The target was a bacteriocin immunity protein from Bacillaceae, or possibly one domain of it: MEQDLFVEWLRGDLQRQGFRGDELEGKVKEQLSFLPKDLKNLAIDAKTRKSSRDALELYIQSLSDDNPQVRAKRALLEGFLGKG

The starting design was a minibinder of 94 residues: GPVELSEEEEREVERAVKRLILVLAVAIAFRLYRDPRVKRAILRRVRRWRENPGFDVEEVFEDFREIAREFELDESKLERGLRFLSRIYRLIMQ

Structure prediction before any mutation:
């Protein structure tokens, strides 16, 4: 499983509709499989741009504090870069 | 020692994050609205924003609200998604 922010939002939205357990995970996979190519291409472009990746890597290295907010921020940024 | 970012590096971080937020906003809107006319309107606006990398996130969100109003769509689910993205953007940039 990827720590994709879209998947996180989607799962939460489906949970608010009452889906749970295996039904929830099946619904998530179903809706991800129908994403348009235009959206997938846009996401690939945003995630693979070298200047963006380099900047985000530096930003992650600049995070020195060790508290829950910084750990959450690091996890989000690393998720954007496809790490972990 | 801790890495410090130049002003230009900070601006590029902000642009990179904005691009990702834009993708997420489109993904949420496409999930909420299935009408192809709505999708085309969104993609037209995305092209403009990509051509102007200094775009303001709140202006993008207002564009989505304007599209929802134009097509008389349910704005409450959109607003919930935009608030989610606002929280993510602020978490990353603060």
């Amino acid at each position: 499983m990827e720590q994709d922010l879209f998947v996180e939002w989607l799962r939460g939205d489906l949970q608010r509709q009452g889906f749970r357990g295996d039904e929830l995970e099946g619904k998530v996979k179903e809706q991800l499989s129908f994403l348009p190519k235009d959206l997938k291409n846009l996401a690939i472009d945003a995630k693979t741009r070298k200047s963006s990746r380099d900047a985000l890597e530096l930003y992650i290295q600049s995070l020195s504090d060790d508290n829950p907010q910084v750990r959450a921020k690091r996890a989000l940024l690393e998720g954007f870069l496809g790490k972990g | 020692g801790p890495v410090e970012l130049s002003e230009e590096e900070e601006r590029e971080v902000e642009r990179a994050v904005k691009r990702l937020i834009l993708v997420l906003a489109v993904a949420i809107a496409f999930r909420l609205y299935r009408d192809p006319r709505v999708k085309r309107a969104i993609l037209r606006r995305v092209r403009r924003w990509r051509e102007n990398p200094g775009f303001d996130v709140e202006e993008v969100f207002e564009d989505f609200r304007e599209i929802a109003r134009e097509f008389e769509l349910d704005e409450s689910k959109l607003e919930r998604g935009l608030r989610f993205l606002s929280r993510i953007y602020r978490l990353i940039m603060q």

In the starting model, the binder's first helix lay along a largely nonpolar surface running from target L58 and Y59, past F80 and L42, to F6 and W9. Binder R31 formed a salt bridge with target D13 at one end, and the binder's N-terminal loop covered the other. Its fourth helix rested against target L5, W9, A72 and L76, while its second helix touched the edge near target D38 and D45.

All structures and outcomes described here came from computation, and none was measured in an experiment. Each trial made one or two changes to the binder and was compared with the running best from which it was built.

## Trial 1: L5E and I88V

With L5E and I88V, predicted affinity was much lower, and the starting design was retained. Binder L5 had packed against target L58 and Y59, and binder I88 against target L5 and L76. The variant could not be placed reliably. A charge beside nonpolar residues and a shorter side chain at 88 could each have weakened the packing, but their effects were not separated.

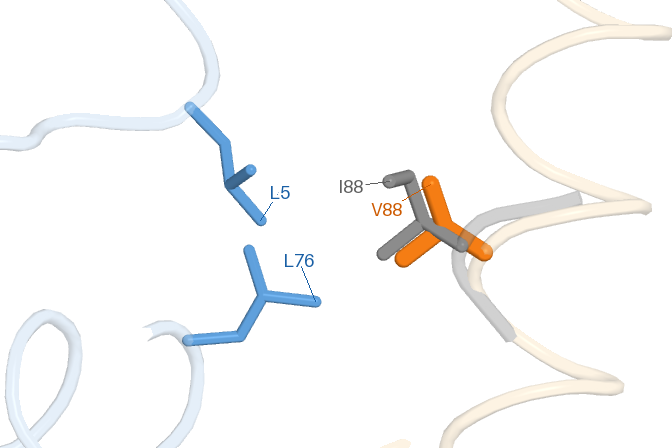
I88V beside target L5 and L76, with the variant laid onto the earlier pose, the old side chain gray, the new one orange and target residues blue. Dashes in these pictures mark polar contacts in a single prediction; the text follows the consensus of the predictions, so the two can differ.

## Trial 2: L5F and R31K

The pair L5F and R31K was strongly disfavored by the calculation, and no dependable pose emerged. Binder R31 had lain against target W9 and L10, paired with D13 and hydrogen-bonded to Q31. Lysine keeps the charge but lacks the flat guanidinium group that may have served these partners together. Phenylalanine may also have fitted poorly against target L58 and Y59.

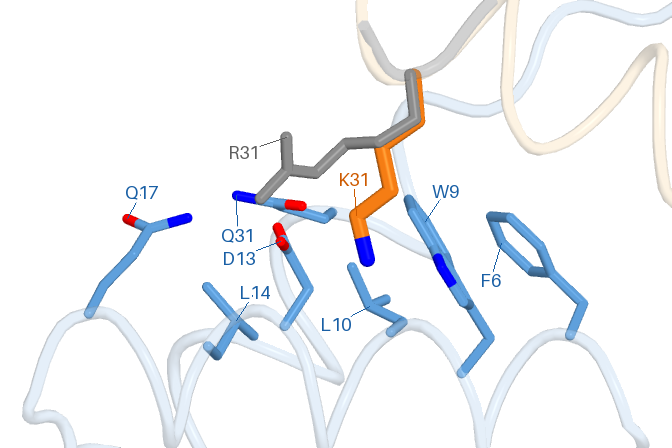
R31K, laid onto the earlier pose, among target residues including W9, L10, D13 and Q31.

## Trial 3: F84Y and L91F

A variant carrying F84Y and L91F was predicted to bind better and became the running best. Binder Y84 kept the contact with target W9, and its hydroxyl added hydrogen bonds to target E8 and the backbone of target L5. Binder F91 still met target A72 and L76 and now engaged K73, through packing and a bond from its own backbone. Either change could have supplied the gain, which came although binder E12 lost its contacts with target S51 and A55.

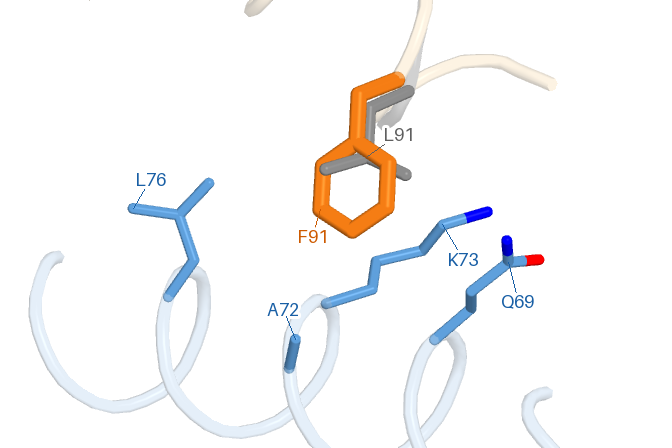
L91F with target Q69, A72, K73 and L76.

## Trial 4: V23E

V23E alone lowered predicted affinity. Binder V23 had packed on target L42 and A43, whereas the glutamate lay against target I44 in a shifted pose. Binder R80 gained a salt bridge to target E30, but binder L5 left target Y59 and binder V13 left target A55. The new contacts apparently did not repay the lost nonpolar packing.

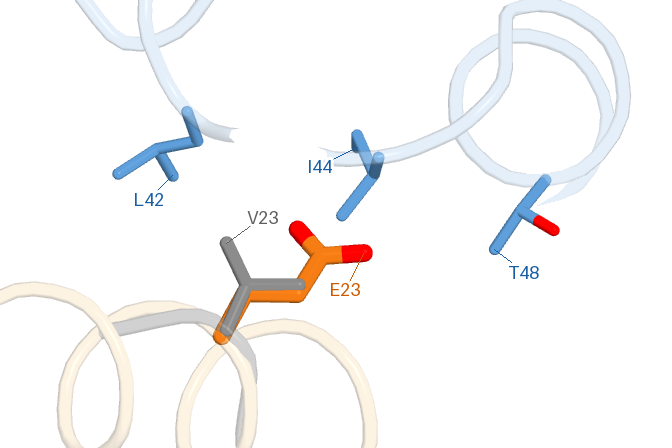
V23E near target L42, I44 and T48, with the old binder laid onto the new pose.

## Trial 5: I88M

After I88M, the design was predicted to bind far worse. The isoleucine had touched target L5, while the methionine reached target L76 and F80 instead. The pose moved, parting binder R19 from target R49 and binder V23 from target A43. A branched, relatively rigid side chain may have seated the fourth helix better than a long, flexible one.

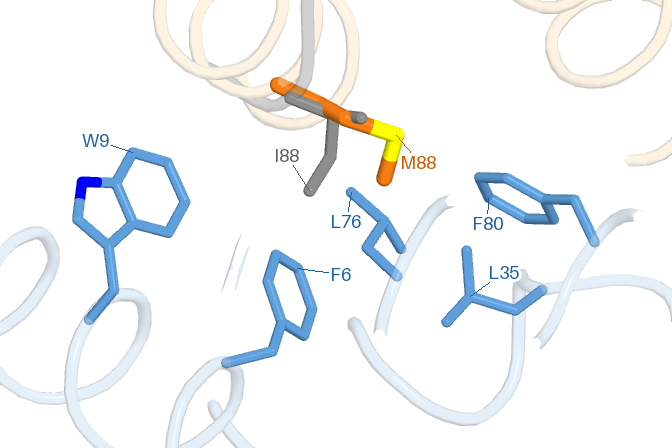
I88M among target F6, W9, L35, L76 and F80, with the old binder laid onto the new pose.

## Trial 6: V23E and Y84F

Combining V23E with Y84F gave higher predicted affinity, and both were carried forward. The pose shifted: binder residue 84 left target L5, E8 and W9 to pack against target Q31, F34 and L35. Binder E23 lay against target L42, and binder L24 gained target P36 and F80.

This variant differed from that of trial 4 only by the hydroxyl at 84, so phenylalanine was the preferred ring once E23 was present. Removing the hydroxyl plausibly let the ring settle into a less polar site.

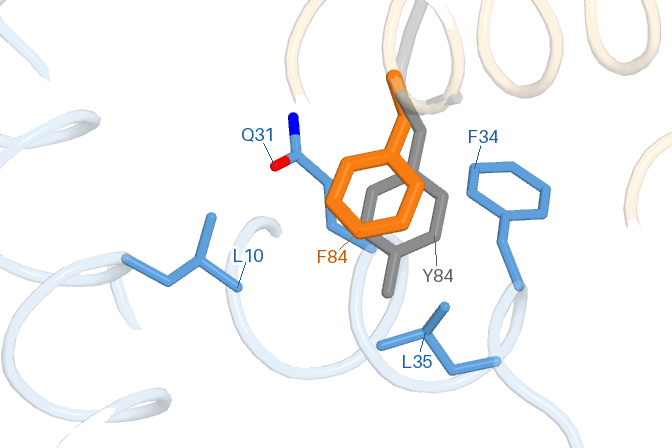
Y84F with target L10, Q31, F34 and L35, the old binder laid onto the new pose.

## Trial 7: R19Q and R87I

The calculation disfavored R19Q with R87I. Binder R87 had packed on target W9 and formed a salt bridge with D13, and isoleucine preserved only the packing. Binder R19 had rested on target T48, which the shorter glutamine merely grazed. Loss of the charge pair was a likely cost, though it was not tested alone.

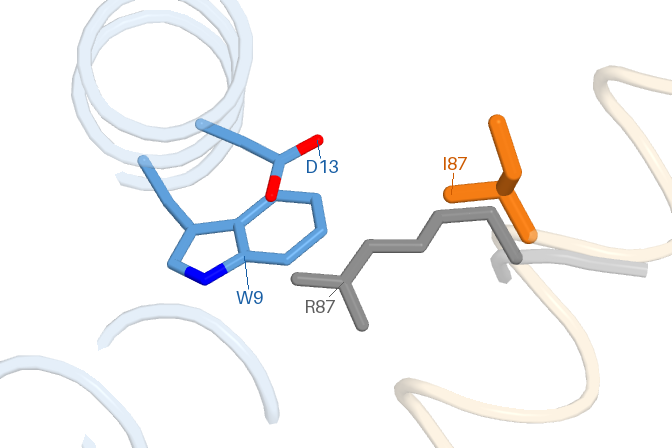
R87I beside target W9 and D13.

## Trial 8: A16K and F84W

Predicted affinity fell sharply with A16K and F84W, and the binder's placement became uncertain. Binder A16 had sat against target S52 and L56, and binder F84 against target Q31, F34 and L35. Both replacements added bulk where the surfaces already met, so crowding at either site could explain the result.

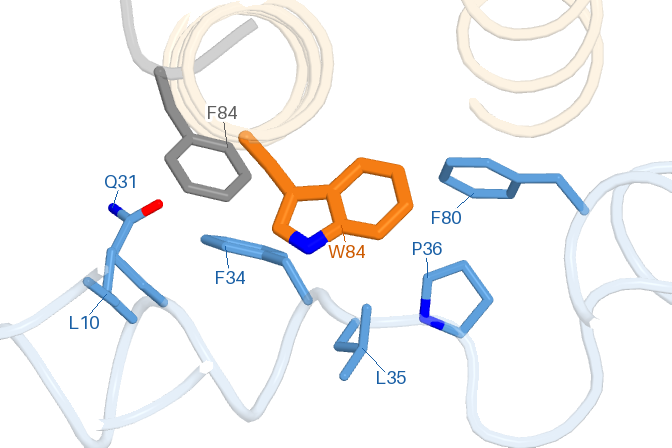
F84W among target residues including L10, Q31, F34 and L35.

## Trial 9: R31K and R50V

R31K and R50V left predicted affinity about the same and were not adopted. In the current pose, binder R31 donated a hydrogen bond to the backbone of target S33, which lysine also managed. Binder V50 reached target I44, where the arginine had lacked a steady partner. Losses elsewhere, including the contact of binder R87 with target W9, may have offset that addition.

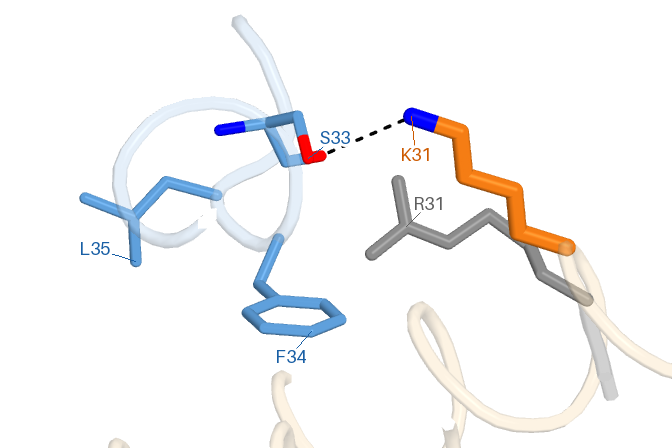
R31K beside target S33, F34 and L35.

## Trial 10: E7P and A27S

E7P together with A27S was favored by the calculation, giving a new running best. Binder position 7 had no steady target contact before or after, and position 27 only brushed target L42 in both forms. Elsewhere, binder R31 gained a hydrogen bond to the backbone of target F34, while the backbone of binder I92 lost its bond to target K73. These contacts did not clearly explain the improvement.

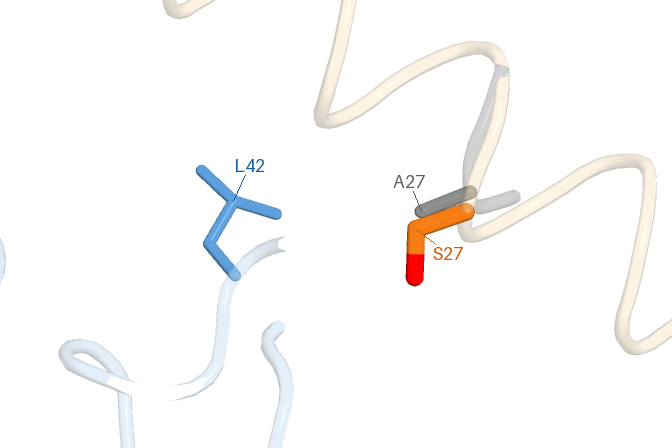
A27S next to target L42.

## Trial 11: V3P and F84R

The design with V3P and F84R was predicted to bind much worse and had no trustworthy pose. Binder V3 had formed a backbone-to-backbone hydrogen bond with target Q61, a pairing that proline, with its ring and missing amide hydrogen, could disturb. Arginine at 84 introduced a charge where phenylalanine had nestled among target L10, Q31, F34 and L35. Either might have unseated the binder.

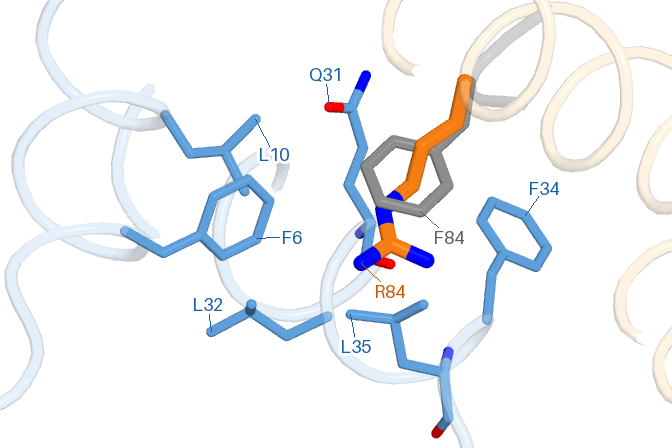
F84R, laid onto the earlier pose, with target residues including F6, L10, F34 and L35.

## Trial 12: P2T and L5V

Predicted affinity was lower for P2T with L5V. Threonine preserved the proline's contacts with target S62 and S64. Binder L5 had spanned target L58 and S62, but valine reached only L58. The shorter reach was one possible cause, and a looser loop without the proline was another.

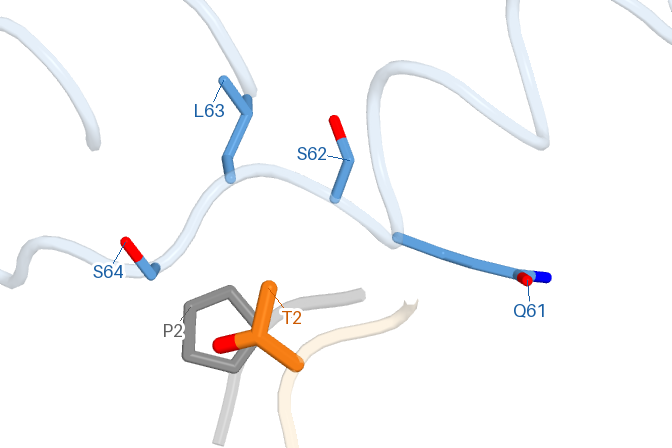
P2T alongside target Q61, S62, L63 and S64.

## Trial 13: F84Y

On its own, F84Y was strongly disfavored by the calculation. Tyrosine kept target Q31, F34 and L35 but lost L10, and binder L24 came away from target L42. New hydrogen bonds elsewhere, to target Q17 and K73, did not compensate. The hydroxyl had found polar partners in the pose of trial 3. Here it had none, and probably carried a cost for being shielded from water.

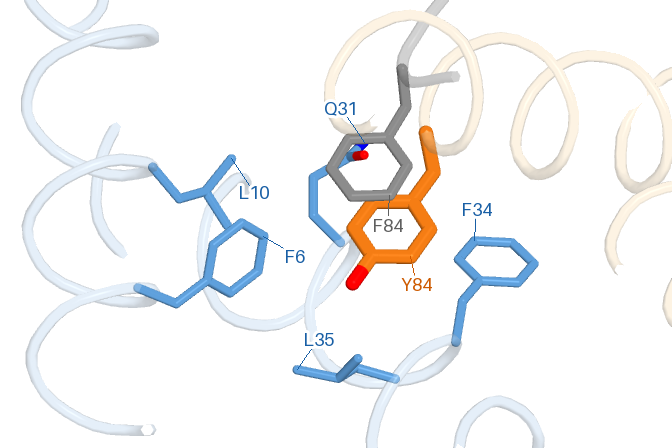
F84Y among target F6, L10, Q31, F34 and L35.

## Trial 14: L5Y and I92V

L5Y and I92V produced much lower predicted affinity. Binder Y5 added packing on target Y59 and a hydrogen bond to S62, but nearby binder P2 and V3 lost their packing on target S64 and Q61, respectively. Binder V92 kept its backbone bond to target Y59 and its contact with L77 while losing L76. A disturbed loop, thinner packing at 92, or both may have outweighed the additions.

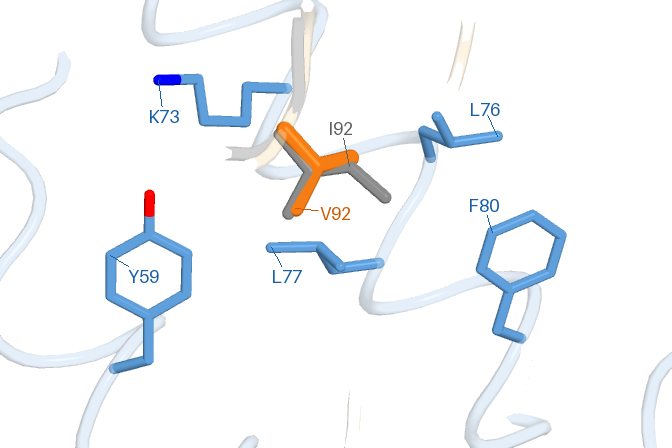
I92V with target Y59, K73, L76, L77 and F80.

## Trial 15: K77I and F84Y

When K77I accompanied F84Y, the variant was predicted to bind far worse. Binder I77 packed on target F34, which the lysine had scarcely reached, but binder Y84 again lost target L10. The resemblance to trial 13 suggested that the tyrosine was the main liability and that extra packing nearby could not rescue it.

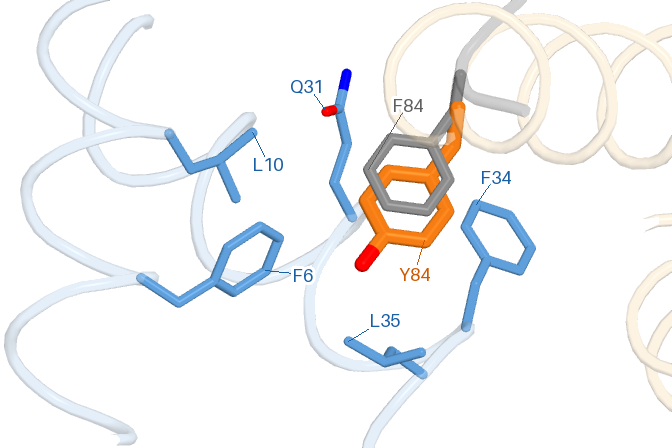
F84Y and the surrounding target F6, L10, Q31, F34 and L35.

## Trial 16: L20M

The single change L20M reduced predicted affinity. Leucine had packed against target F80, whereas methionine made only glancing contact with target L42 and L56. Binder F91 also lost target F6 and L76. Since both side chains are nonpolar, the branched shape of leucine was probably what suited this site.

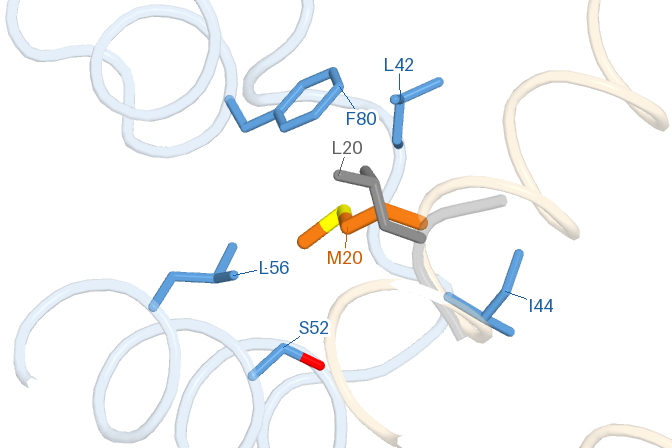
L20M among target L42, I44, S52, L56 and F80.

## Trial 17: A16N and F91H

A16N with F91H was disfavored by the calculation. Binder N16 hydrogen-bonded to the side chain and backbone of target S52 and touched A55, but gave up L56. Binder H91 bonded to the backbone of target K73 while losing target F6, A72 and L76. Both changes traded nonpolar contact for polar bonds, which may have gained little over bonds to water.

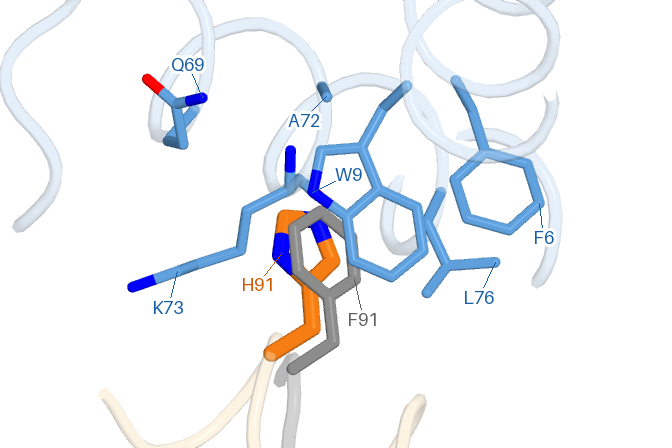
F91H with target F6, W9, Q69, A72, K73 and L76.

## Trial 18: F91L

F91L raised predicted affinity and entered the running best. Leucine retained target F6, W9, Q69, A72 and K73, losing only L76, and the backbone of binder I92 regained its hydrogen bond to target K73. The smaller side chain, still nonpolar unlike histidine, may have let the end of the helix sit more comfortably. It restored the starting residue, replaced in trial 3 under a different pose.

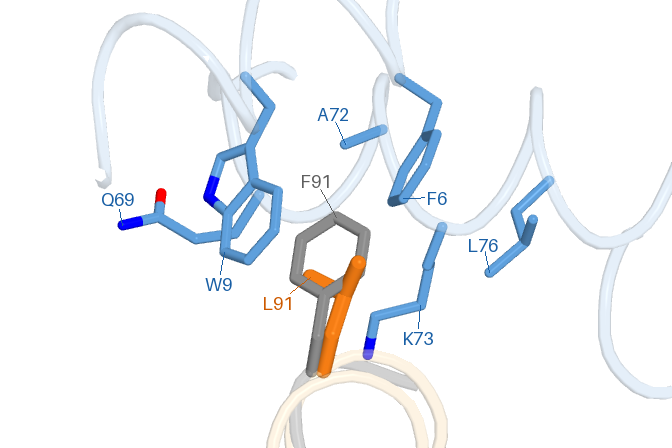
F91L with target F6, W9, Q69, A72, K73 and L76.

## Trial 19: V17A and L20A

With V17A and L20A, the design was predicted to bind much worse, and no reliable complex was obtained. Binder V17 had only skimmed target L56, while binder L20 had packed on target F80. Trimming both probably left a hollow in the middle of the interface. Trial 16 had shown position 20 to be sensitive, but position 17 could also have contributed.

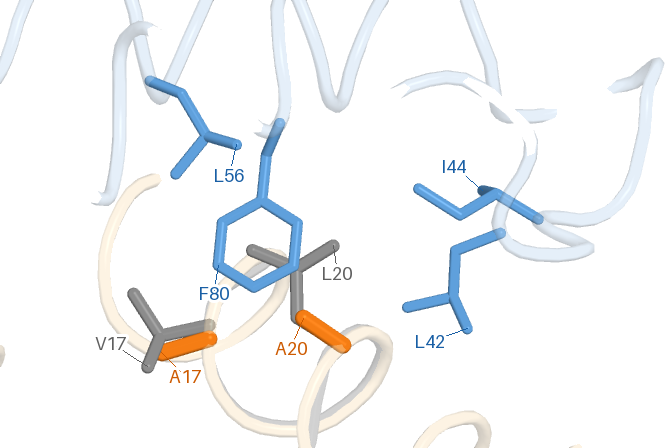
L20A and V17A, laid onto the earlier pose, near target L42, I44, L56 and F80.

## The resulting design and its site

The best design overall came from trial 18: GPVELSPEEEREVERAVKRLILELAVSIAFRLYRDPRVKRAILRRVRRWRENPGFDVEEVFEDFREIAREFELDESKLERGLRFLSRIYRLIMQ

Its predicted affinity was far higher than that of the start, and its interface was modelled with confidence. It differed only by E7P, V23E and A27S, since positions 84 and 91 had returned to their original residues in a shifted pose.

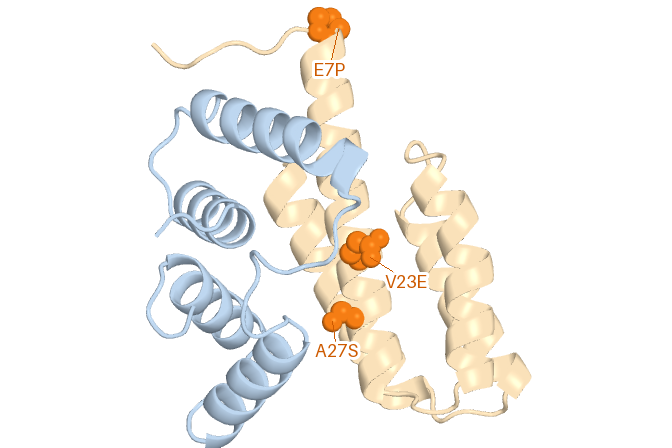
The final complex, with the target pale blue, the binder pale orange and the side chains that differ from the start as orange spheres.

The predictions favored a closely fitted nonpolar core. The clearest preference in the final pose was for phenylalanine at binder position 84, enclosed by target F6, L10, Q31, F34 and L35. Single changes also supported leucine over methionine at 20, leucine over phenylalanine at 91 and, in the earlier pose, isoleucine over methionine at 88. Binder L24 extended this core across target L35, P36, L42 and F80. Paired changes gave less direct support for keeping binder L5, I92 and the small A16.

Around the core, the favored model placed binder R87 and R80 against target D13 and E30, respectively. Binder R31 bonded to the target backbone at S33 and F34, and the binder's own backbone engaged target Y59, Q61 and K73. The calculation disfavored variants with a hydroxyl, a charge or more bulk at 84 in this pose, those with shortened aliphatic side chains at the interface, and those that gained hydrogen bonds at the expense of core packing.